# Antibody changes against a Clostridium TIGR02449 family protein

The target is a TIGR02449 family protein from Clostridium.

Target sequence: MTKEELEEKLQAELEWVKYRLRMLDIMEKKLYQMRDVAQKSAKNISAEERNDLNKKIKWLEMQVNALDEESRHE

Starting antibody Fv, numbered sequentially along each chain: VH: EVQLVQSGAEVKKPGSSVKVSCKASGYILSYFRVHWVRQAPGQSLEWIGYIGFTRGKTDYNQKFKNRATLTVDNPTNTAYMELSSLRSEDTAFYYCVNRFPPNYYWGQGTLVTVSS VL: DIQLTQSPSTLSASVGDRVTITCRASESDSKKPNMILTWFQQKPGKAPKLLMYAIIIFESGVPSRFSGSGSGTEFTLTISSLQPDDFATYYCQQKYKGRRSFGQGTKVEVK

Predicted complex (target, then binder):
């Protein structure tokens, strides 16, 4: 491995780490939103309301999983 | 800056092969997946396959698995897509695409025309 | 591999219209809990341009009139008030274990 190749490798790894950190910050916010929805769903609410909140949790879960996968070094 | 520069347009006869090059600058090709995507004029995008992550690792769309060969030449930092047994329906723009996060970098495209 | 079907294939619209483009993933792969959807915008004679990735993150410079949503295997891209720069073809892309699948595209054209 040449010096130039090593430097480019390390720069690429740095960009993936920066990207992962940005995605983890977004994921944290989504996880707090999921907690808030779960707290609402634990209250006495209608079946329609519970179904709507369940859809929202599923969507948030999809988002967290997508952010996690997107930011892993391929 | 990451750049992908592809070889020029090609005109080929049915039954022959084409090899499109994609030279990268600003990073080491074999450290990232390089995807190849084609688009027939007026048609949708079609994924051919990828190479990278580890040298020699490839994966192909089943449609192309027996006809497409993806390689990388590390000394020149150039990816290659070879498509054999060309048919008229292989006429398309061929793109190399690299994901250097968060961005997607596309080559300028290479028109391959297959005609008698 | 995941099959992506976009609807409509062509959409005629005027400036100011609300535009919704749908991308539906096949349900044949029961091991697919994570949809990693990307949207590209393509104008004639140019390579596709990244619009949105990770199902919710818009590329820098994408106007706020663009929004995305999803439920199950169905995802939408919405333009709340169409502008002249938005006439283009839009492609959804799904990735799974490095493999890519593209929808057939939705052309948004002037009515």
């Amino acid at each position: 491995m040449t010096k130039e190749e090593l430097e480019e490798k390390l720069q690429a790894e740095l960009e993936w780490v920066k990207y992962r950190l940005r995605m983890l910050d977004i994921m944290e916010k989504k996880l707090y939103q999921m907690r808030d929805v779960a707290q609402k769903s634990a209250k006495n609410i209608s079946a329609e309301e519970r179904n709507d909140l369940n859809k929202k949790i599923k969507w948030l879960e999809m988002q967290v999983n997508a952010l996690d996968e997107e930011s892993r070094h391929e | 800056e990451v750049q992908l520069v592809q070889s020029g347009a090609e005109v080929k006869k049915p039954g022959s092969s084409v090899k499109v090059s994609c030279k990268a600058s600003g990073y080491i090709l074999s450290y990232f997946r390089v995807h190849w995507v084609r688009q027939a004029p007026g048609q949708s995008l079609e994924w051919i396959g990828y190479i990278g992550f580890t040298r020699g690792k490839t994966d192909y769309n089943q449609k192309f698995k027996n006809r497409a060969t993806l390689t990388v030449d590390n000394p020149t930092n150039t990816a290659y897509m070879e498509l054999s047994s060309l048919r008229s329906e292989d006429t398309a723009f061929y793109y190399c695409v690299n994901r250097f996060p968060p961005n997607y970098y596309w080559g300028q495209g290479t028109l391959v025309t297959v005609s008698s | 591999d995941i099959q992506l079907t976009q609807s409509p294939s062509t959409l005629s619209a005027s400036v100011g219209d609300r535009v919704t483009i749908t991308c539906r993933a096949s349900e044949s792969d029961s091991k697919k809990p994570n949809m990693i959807l990307t949207w590209f915008q393509q104008k004639p004679g140019k390579a596709p341009k990244l619009l949105m990735y990770a199902i919710i993150i818009f590329e820098s410079g994408v106007p706020s009139r663009f929004s995305g949503s999803g439920s199950g295997t169905e995802f939408t891209l919405t333009i709340s008030s169409l502008q002249p720069d938005d006439f283009a073809t839009y492609y959804c892309q799904q990735k799974y274990k490095g493999r890519r699948s593209f929808g057939q595209g939705t052309k948004v054209e002037v009515k």

All structures and binding effects described here are computed, not measured.

## Mutant 1: heavy-chain tyrosine 31 to arginine and tyrosine 104 to tryptophan

Q: How does this compare with the starting design, our template?

A: The pair is computed to be neutral, so the template stands. Arg31 trades packing on target Lys9 for a salt bridge to Glu13 and contact with His73, while Trp104 makes no steady contact. Lost packing elsewhere may offset the bridge.

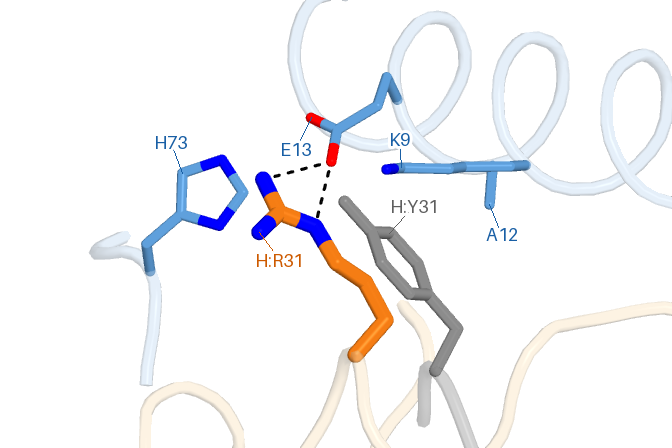
Heavy-chain tyrosine 31 to arginine near target Lys9, Glu13 and His73, with old side chains gray, new ones orange and target residues blue. Throughout, dashed lines are the polar contacts of just the one model drawn; the text follows the consensus of the predictions, so the two can differ.

## Mutant 2: heavy-chain tyrosine 31 to phenylalanine; light-chain alanine 54 to lysine

Q: What do these changes do?

A: They are computed to be strongly unfavorable and are dropped. Tyr31 packed on target Lys9 and Ala54 on Glu70, but the mutant cannot be placed reliably. Lysine may be too bulky despite its complementary charge, though neither change is isolated.

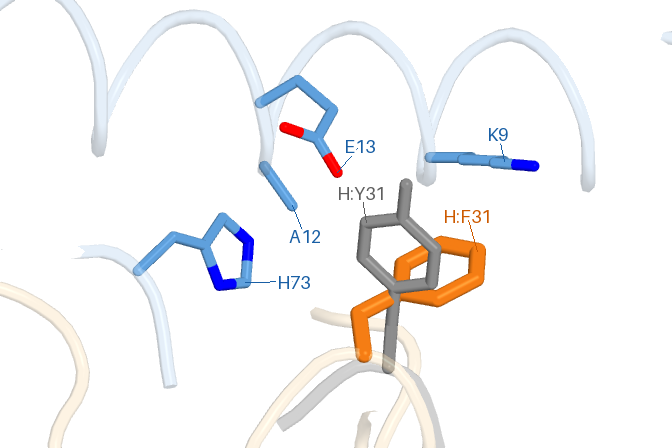
Heavy-chain tyrosine 31 to phenylalanine near target Lys9 and Glu13.

## Mutant 3: heavy-chain phenylalanine 53 to valine; light-chain isoleucine 36 to serine and isoleucine 56 to threonine

Q: How do smaller side chains fare?

A: The computed effect is negligible, and the template stays. Val53 only grazes target His73 and Glu74, and Thr56 keeps Gln63 but loses Trp59 and Leu67. Ser36 adds a hydrogen bond to target Glu70, perhaps compensating.

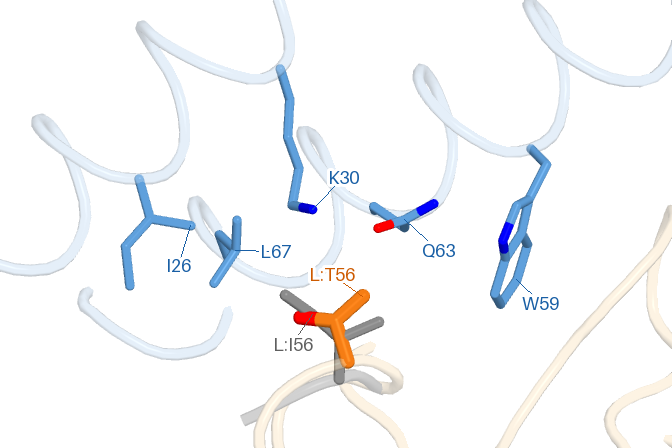
Light-chain isoleucine 56 to threonine near target Trp59, Gln63 and Leu67.

## Mutant 4: heavy-chain isoleucine 28 to valine and arginine 33 to asparagine; light-chain tyrosine 53 to threonine

Q: What is the combined effect?

A: This set is computed to be unfavorable and is discarded. Ile28 packed on target Glu8, Arg33 paired with Glu74, and Tyr53 lay against Tyr19 and Glu70. Losing a charge and a ring could both matter, but the new pose is too uncertain to tell.

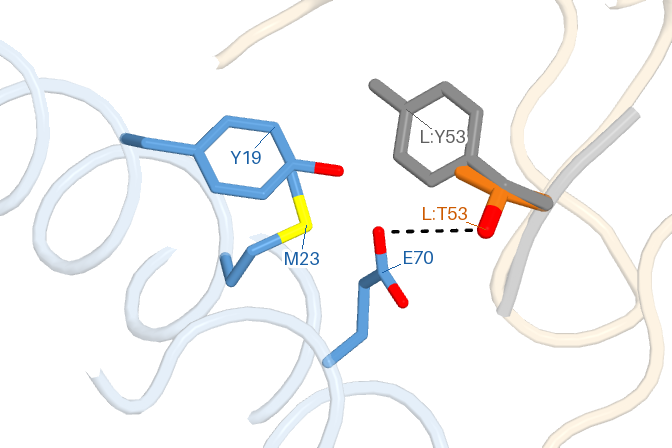
Light-chain tyrosine 53 to threonine near target Tyr19 and Glu70.

## Mutant 5: heavy-chain phenylalanine 53 to leucine; light-chain methionine 35 to valine

Q: Do these hydrophobic swaps matter?

A: They are computed to be neutral and are not kept. Leu53 retains target Glu74 but loses His73, and Val35 gives up only a faint contact with Ala66.

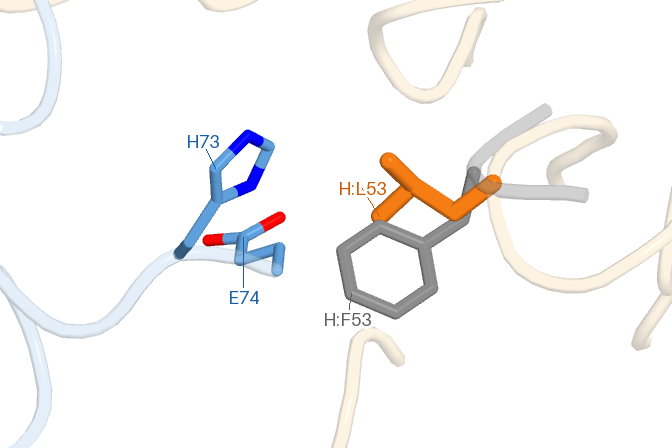
Heavy-chain phenylalanine 53 to leucine near target His73 and Glu74.

## Mutant 6: heavy-chain tyrosine 27 to methionine, arginine 99 to glutamine and tyrosine 104 to histidine

Q: How does the interface respond?

A: The result is computed to be unfavorable, leaving the template in place. No dependable pose emerges. Both tyrosines had little or no target contact, whereas Arg99 hydrogen-bonded to target Tyr19 and formed a salt bridge with Glu70, making its lost charge the likeliest cause.

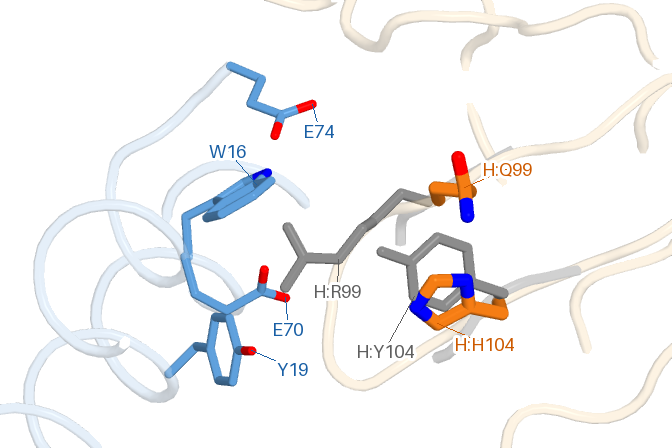
Heavy-chain arginine 99 to glutamine and tyrosine 104 to histidine, overlaid on the earlier pose near target Tyr19 and Glu70.

## Mutant 7: heavy-chain phenylalanine 32 to tyrosine and phenylalanine 53 to tyrosine; light-chain arginine 100 to phenylalanine

Q: What comes of these new rings?

A: Little shift is computed, so the template remains. Tyr32 keeps target Ala12 but loses Trp16, and Tyr53 keeps His73 but loses Glu74. Light-chain Phe100 gives up arginine's marginal contact with target Glu74.

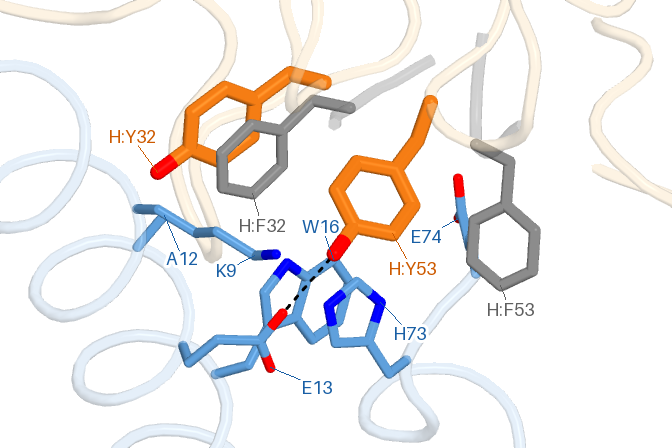
Heavy-chain phenylalanines 32 and 53 to tyrosine near target Ala12, Trp16, His73 and Glu74.

## Mutant 8: heavy-chain phenylalanine 32 to tyrosine; light-chain serine 30 to isoleucine

Q: How does this pairing compare?

A: It is computed to be neutral and is set aside. Tyr32 packs on target Ala12 and Trp16 as phenylalanine did, and neither residue at light-chain position 30 steadily reaches the target.

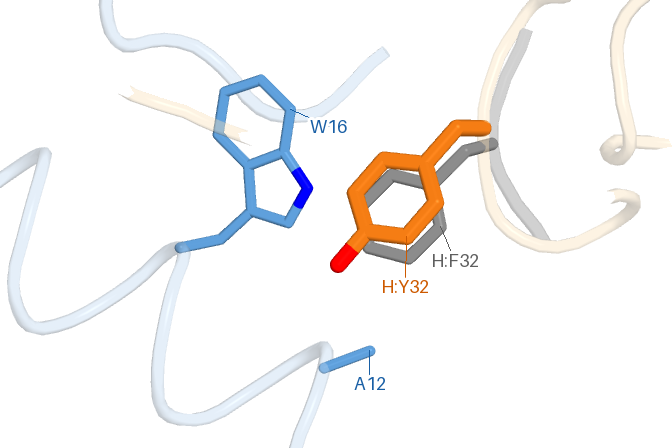
Heavy-chain phenylalanine 32 to tyrosine near target Ala12 and Trp16.

## Mutant 9: heavy-chain phenylalanine 53 to proline; light-chain proline 33 to lysine and isoleucine 36 to serine

Q: What follows from these loop changes?

A: The computed outcome is about even, and the template holds. Ser36 keeps target Glu69 and again hydrogen-bonds to Glu70, while Lys33 merely brushes Asn65. Pro53 loses target His73, and heavy-chain Arg33 loses its salt bridge to Glu74, possibly cancelling the gain.

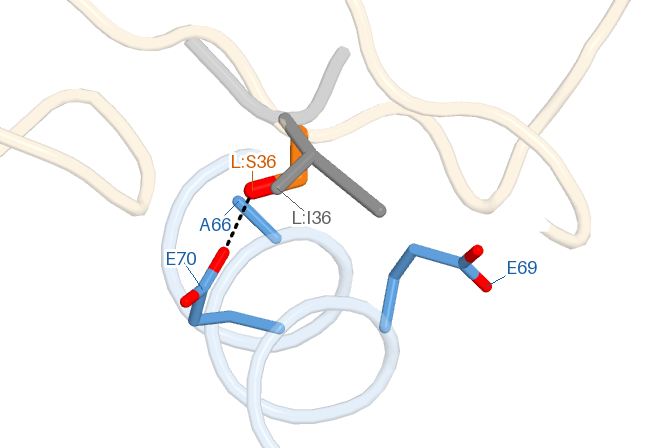
Light-chain isoleucine 36 to serine near target Glu69 and Glu70.

## Mutant 10: heavy-chain isoleucine 28 to threonine and phenylalanine 53 to valine; light-chain methionine 35 to threonine

Q: What do beta-branched replacements do?

A: Together they are computed to be neutral and are not adopted. Thr28 replaces packing on target Glu8 with a hydrogen bond. Val53 loses most of the ring's contact, and Thr35, like methionine, only skims target Ala66.

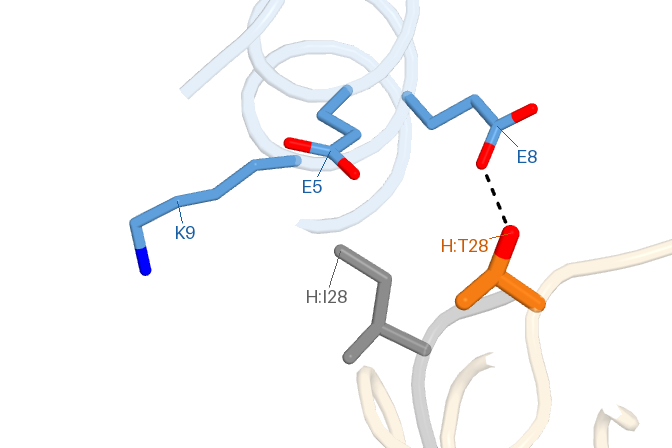
Heavy-chain isoleucine 28 to threonine near target Glu8.

## Mutant 11: heavy-chain isoleucine 28 to serine and phenylalanine 53 to threonine

Q: What happens with small polar residues here?

A: No real difference is computed, so the template is unchanged. Ser28 hardly reaches target Glu8, and Thr53 lets go of His73 and Glu74. That packing apparently contributes little in this template.

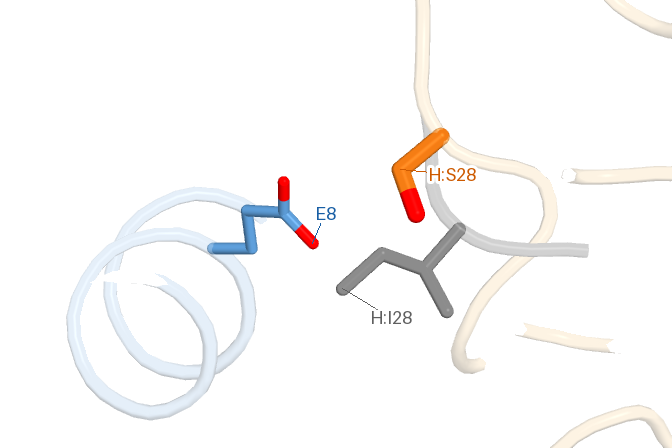
Heavy-chain isoleucine 28 to serine near target Glu8, with the old binder overlaid on the new pose.

## Mutant 12: light-chain methionine 35 to valine and isoleucine 36 to threonine

Q: How do these neighboring changes fare?

A: The pair is computed to be favorable and becomes the template. Val35 remains peripheral. Thr36 keeps isoleucine's packing on target Glu69, adds Ala66 and hydrogen-bonds to the Ala66 backbone. Light-chain Lys95 trades its salt bridge with target Glu70 for a bond to that residue's backbone, and Lys97 gains a hydrogen bond to Glu69.

Threonine's hydroxyl and methyl together may suit this helix surface, since serine-containing mutants gave no gain, though Thr36 is never tested alone.

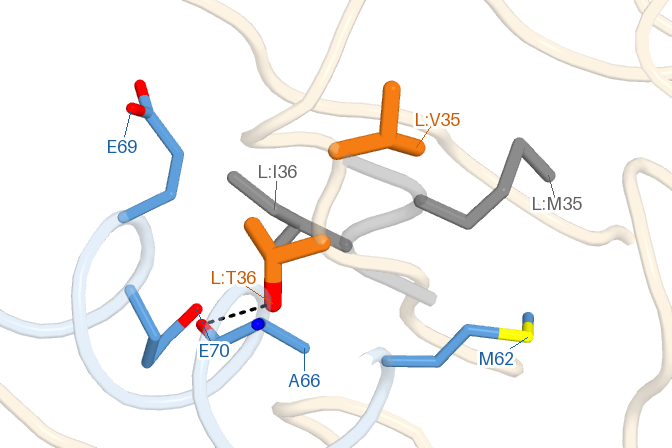
Light-chain isoleucine 36 to threonine and methionine 35 to valine near target Ala66 and Glu69.

## Mutant 13: heavy-chain tyrosine 31 to phenylalanine and phenylalanine 32 to histidine; light-chain isoleucine 56 to phenylalanine

Q: What does this set of rings do?

A: It is computed to be strongly favorable and becomes the template. Phe31 loses tyrosine's hydrogen bond to the target Glu5 backbone but extends its packing from Glu8 and Lys9 to Met1 and Glu5. Heavy-chain Ile28 gains a backbone hydrogen bond to target Glu8, while His32 largely withdraws from Ala12 and Trp16. Phe56 keeps target Gln63 and exchanges Trp59 for Lys30 and Leu67.

Broader packing on the nonpolar parts of these side chains plausibly explains the gain, but no change earns sole credit. Phe31 also appeared in mutant 2, so context matters.

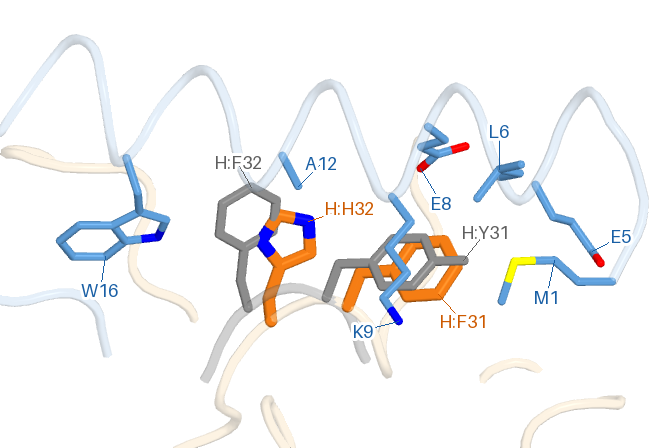
Heavy-chain tyrosine 31 to phenylalanine and phenylalanine 32 to histidine near target Met1, Glu5, Glu8, Lys9 and Ala12.

## Mutant 14: heavy-chain phenylalanine 31 to tyrosine; light-chain aspartate 29 to leucine

Q: How does this compare with the current template?

A: It is computed to be strongly unfavorable and is dropped. Tyr31 retains only target Lys9, and Leu29 grazes Met62, where aspartate made no steady contact. Heavy-chain Ile28 and light-chain Thr36 lose hydrogen bonds, and heavy-chain Arg99 loses its salt bridge to target Glu74. Either change could be responsible.

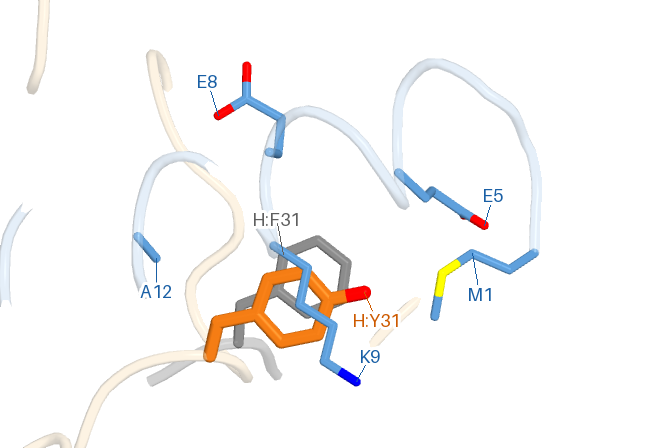
Heavy-chain phenylalanine 31 to tyrosine near target Met1, Glu5, Glu8 and Lys9.

## Mutant 15: heavy-chain glycine 52 to serine and threonine 54 to arginine; light-chain aspartate 29 to leucine

Q: What comes of changing residues without steady target contacts?

A: A strongly unfavorable effect is computed, so the template stays. Arg54 reaches target Glu13 and His73, while Ser52 brushes Glu74 and Leu29 brushes Met62. Heavy-chain Ile28 and Arg99 lose the same bonds as in mutant 14. The shared Leu29 is suspect, although its slight contact does not explain the loss.

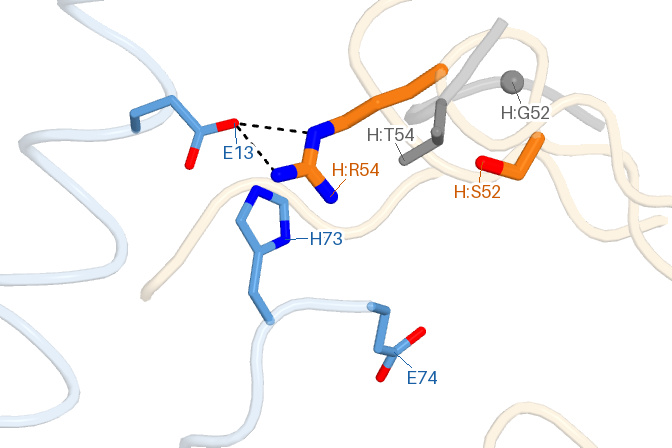
Heavy-chain threonine 54 to arginine and glycine 52 to serine near target Glu13, His73 and Glu74.

## Mutant 16: heavy-chain isoleucine 28 to serine; light-chain glycine 98 to asparagine

Q: How does serine 28 fare in this setting?

A: The pair is computed to be unfavorable and is discarded. Asn98 gains a hydrogen bond to the target Glu74 backbone, but Ser28 gives up isoleucine's hold on Glu5 and Glu8, and heavy-chain Phe31 loses Met1. Serine was tolerated in mutant 11, so either Ile28 now matters more or Asn98 carries a cost.

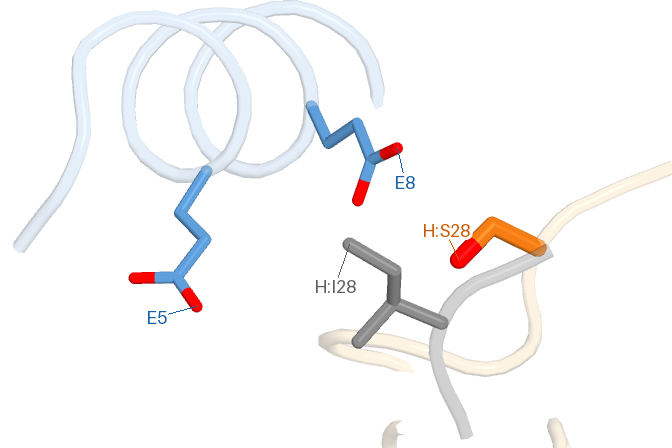
Heavy-chain isoleucine 28 to serine near target Glu5 and Glu8.

## Mutant 17: heavy-chain proline 102 to serine; light-chain isoleucine 55 to valine

Q: What is the effect of these modest changes?

A: They are computed to be unfavorable and are not kept. Ser102 still packs on target Tyr19, while the shorter Val55 keeps Trp59, Gln63 and Ala66 but loses Met62. Reduced packing or a more flexible loop could account for this.

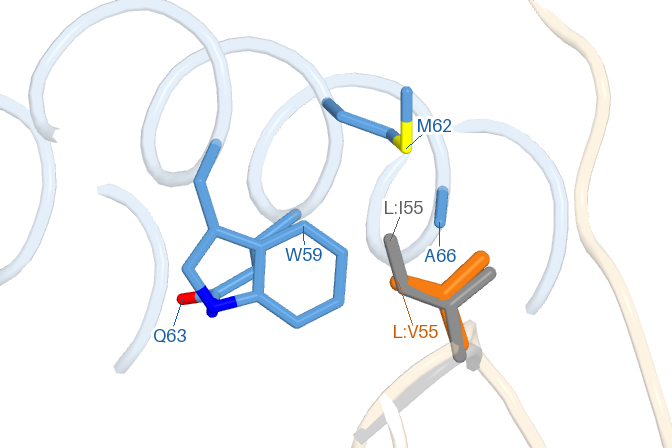
Light-chain isoleucine 55 to valine near target Trp59, Met62, Gln63 and Ala66.

## The resulting design

Mutant 13 is the best overall, predicted to bind far better than the start. It carries heavy-chain Phe31 and His32 with light-chain Val35, Thr36 and Phe56.

Final sequence: VH: EVQLVQSGAEVKKPGSSVKVSCKASGYILSFHRVHWVRQAPGQSLEWIGYIGFTRGKTDYNQKFKNRATLTVDNPTNTAYMELSSLRSEDTAFYYCVNRFPPNYYWGQGTLVTVSS VL: DIQLTQSPSTLSASVGDRVTITCRASESDSKKPNVTLTWFQQKPGKAPKLLMYAIFIFESGVPSRFSGSGSGTEFTLTISSLQPDDFATYYCQQKYKGRRSFGQGTKVEVK

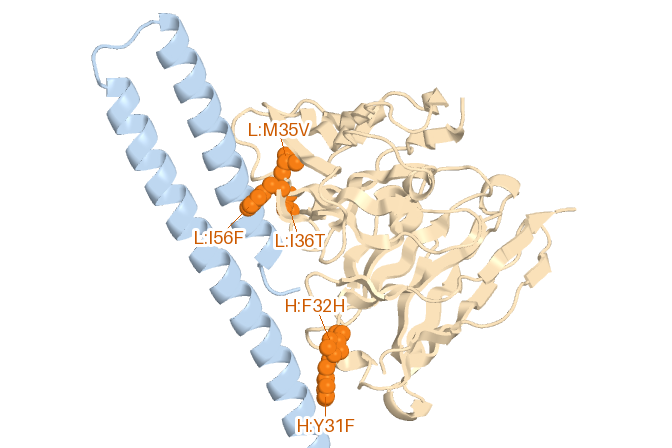
The final complex, with the target pale blue, the binder pale orange and changed side chains as orange spheres.

## What this target wants from a binder

The predictions favor nonpolar packing on the target's helices. Heavy-chain Ile28 and Phe31 cover the target's N-terminal end, and Pro101 and Pro102 meet Tyr19. Light-chain Ile55 and Phe56 together cover target Lys30, Trp59, Met62, Gln63, Ala66 and Leu67, with the small, polar Thr36 bonding to the Ala66 backbone.

They also favor positive charge around target Glu70 and Glu74, supplied by heavy-chain Arg99 and light-chain Lys95 and Arg100. Heavy-chain position 53 tolerates many side chains, and mutants adding a salt bridge to target Glu13 bring no gain.

On the evidence of combined changes, the predictions argue against removing heavy-chain Arg33 or Arg99, replacing heavy-chain Pro102, shrinking light-chain Tyr53 or Ile55, and placing lysine at light-chain position 54 or leucine at light-chain position 29.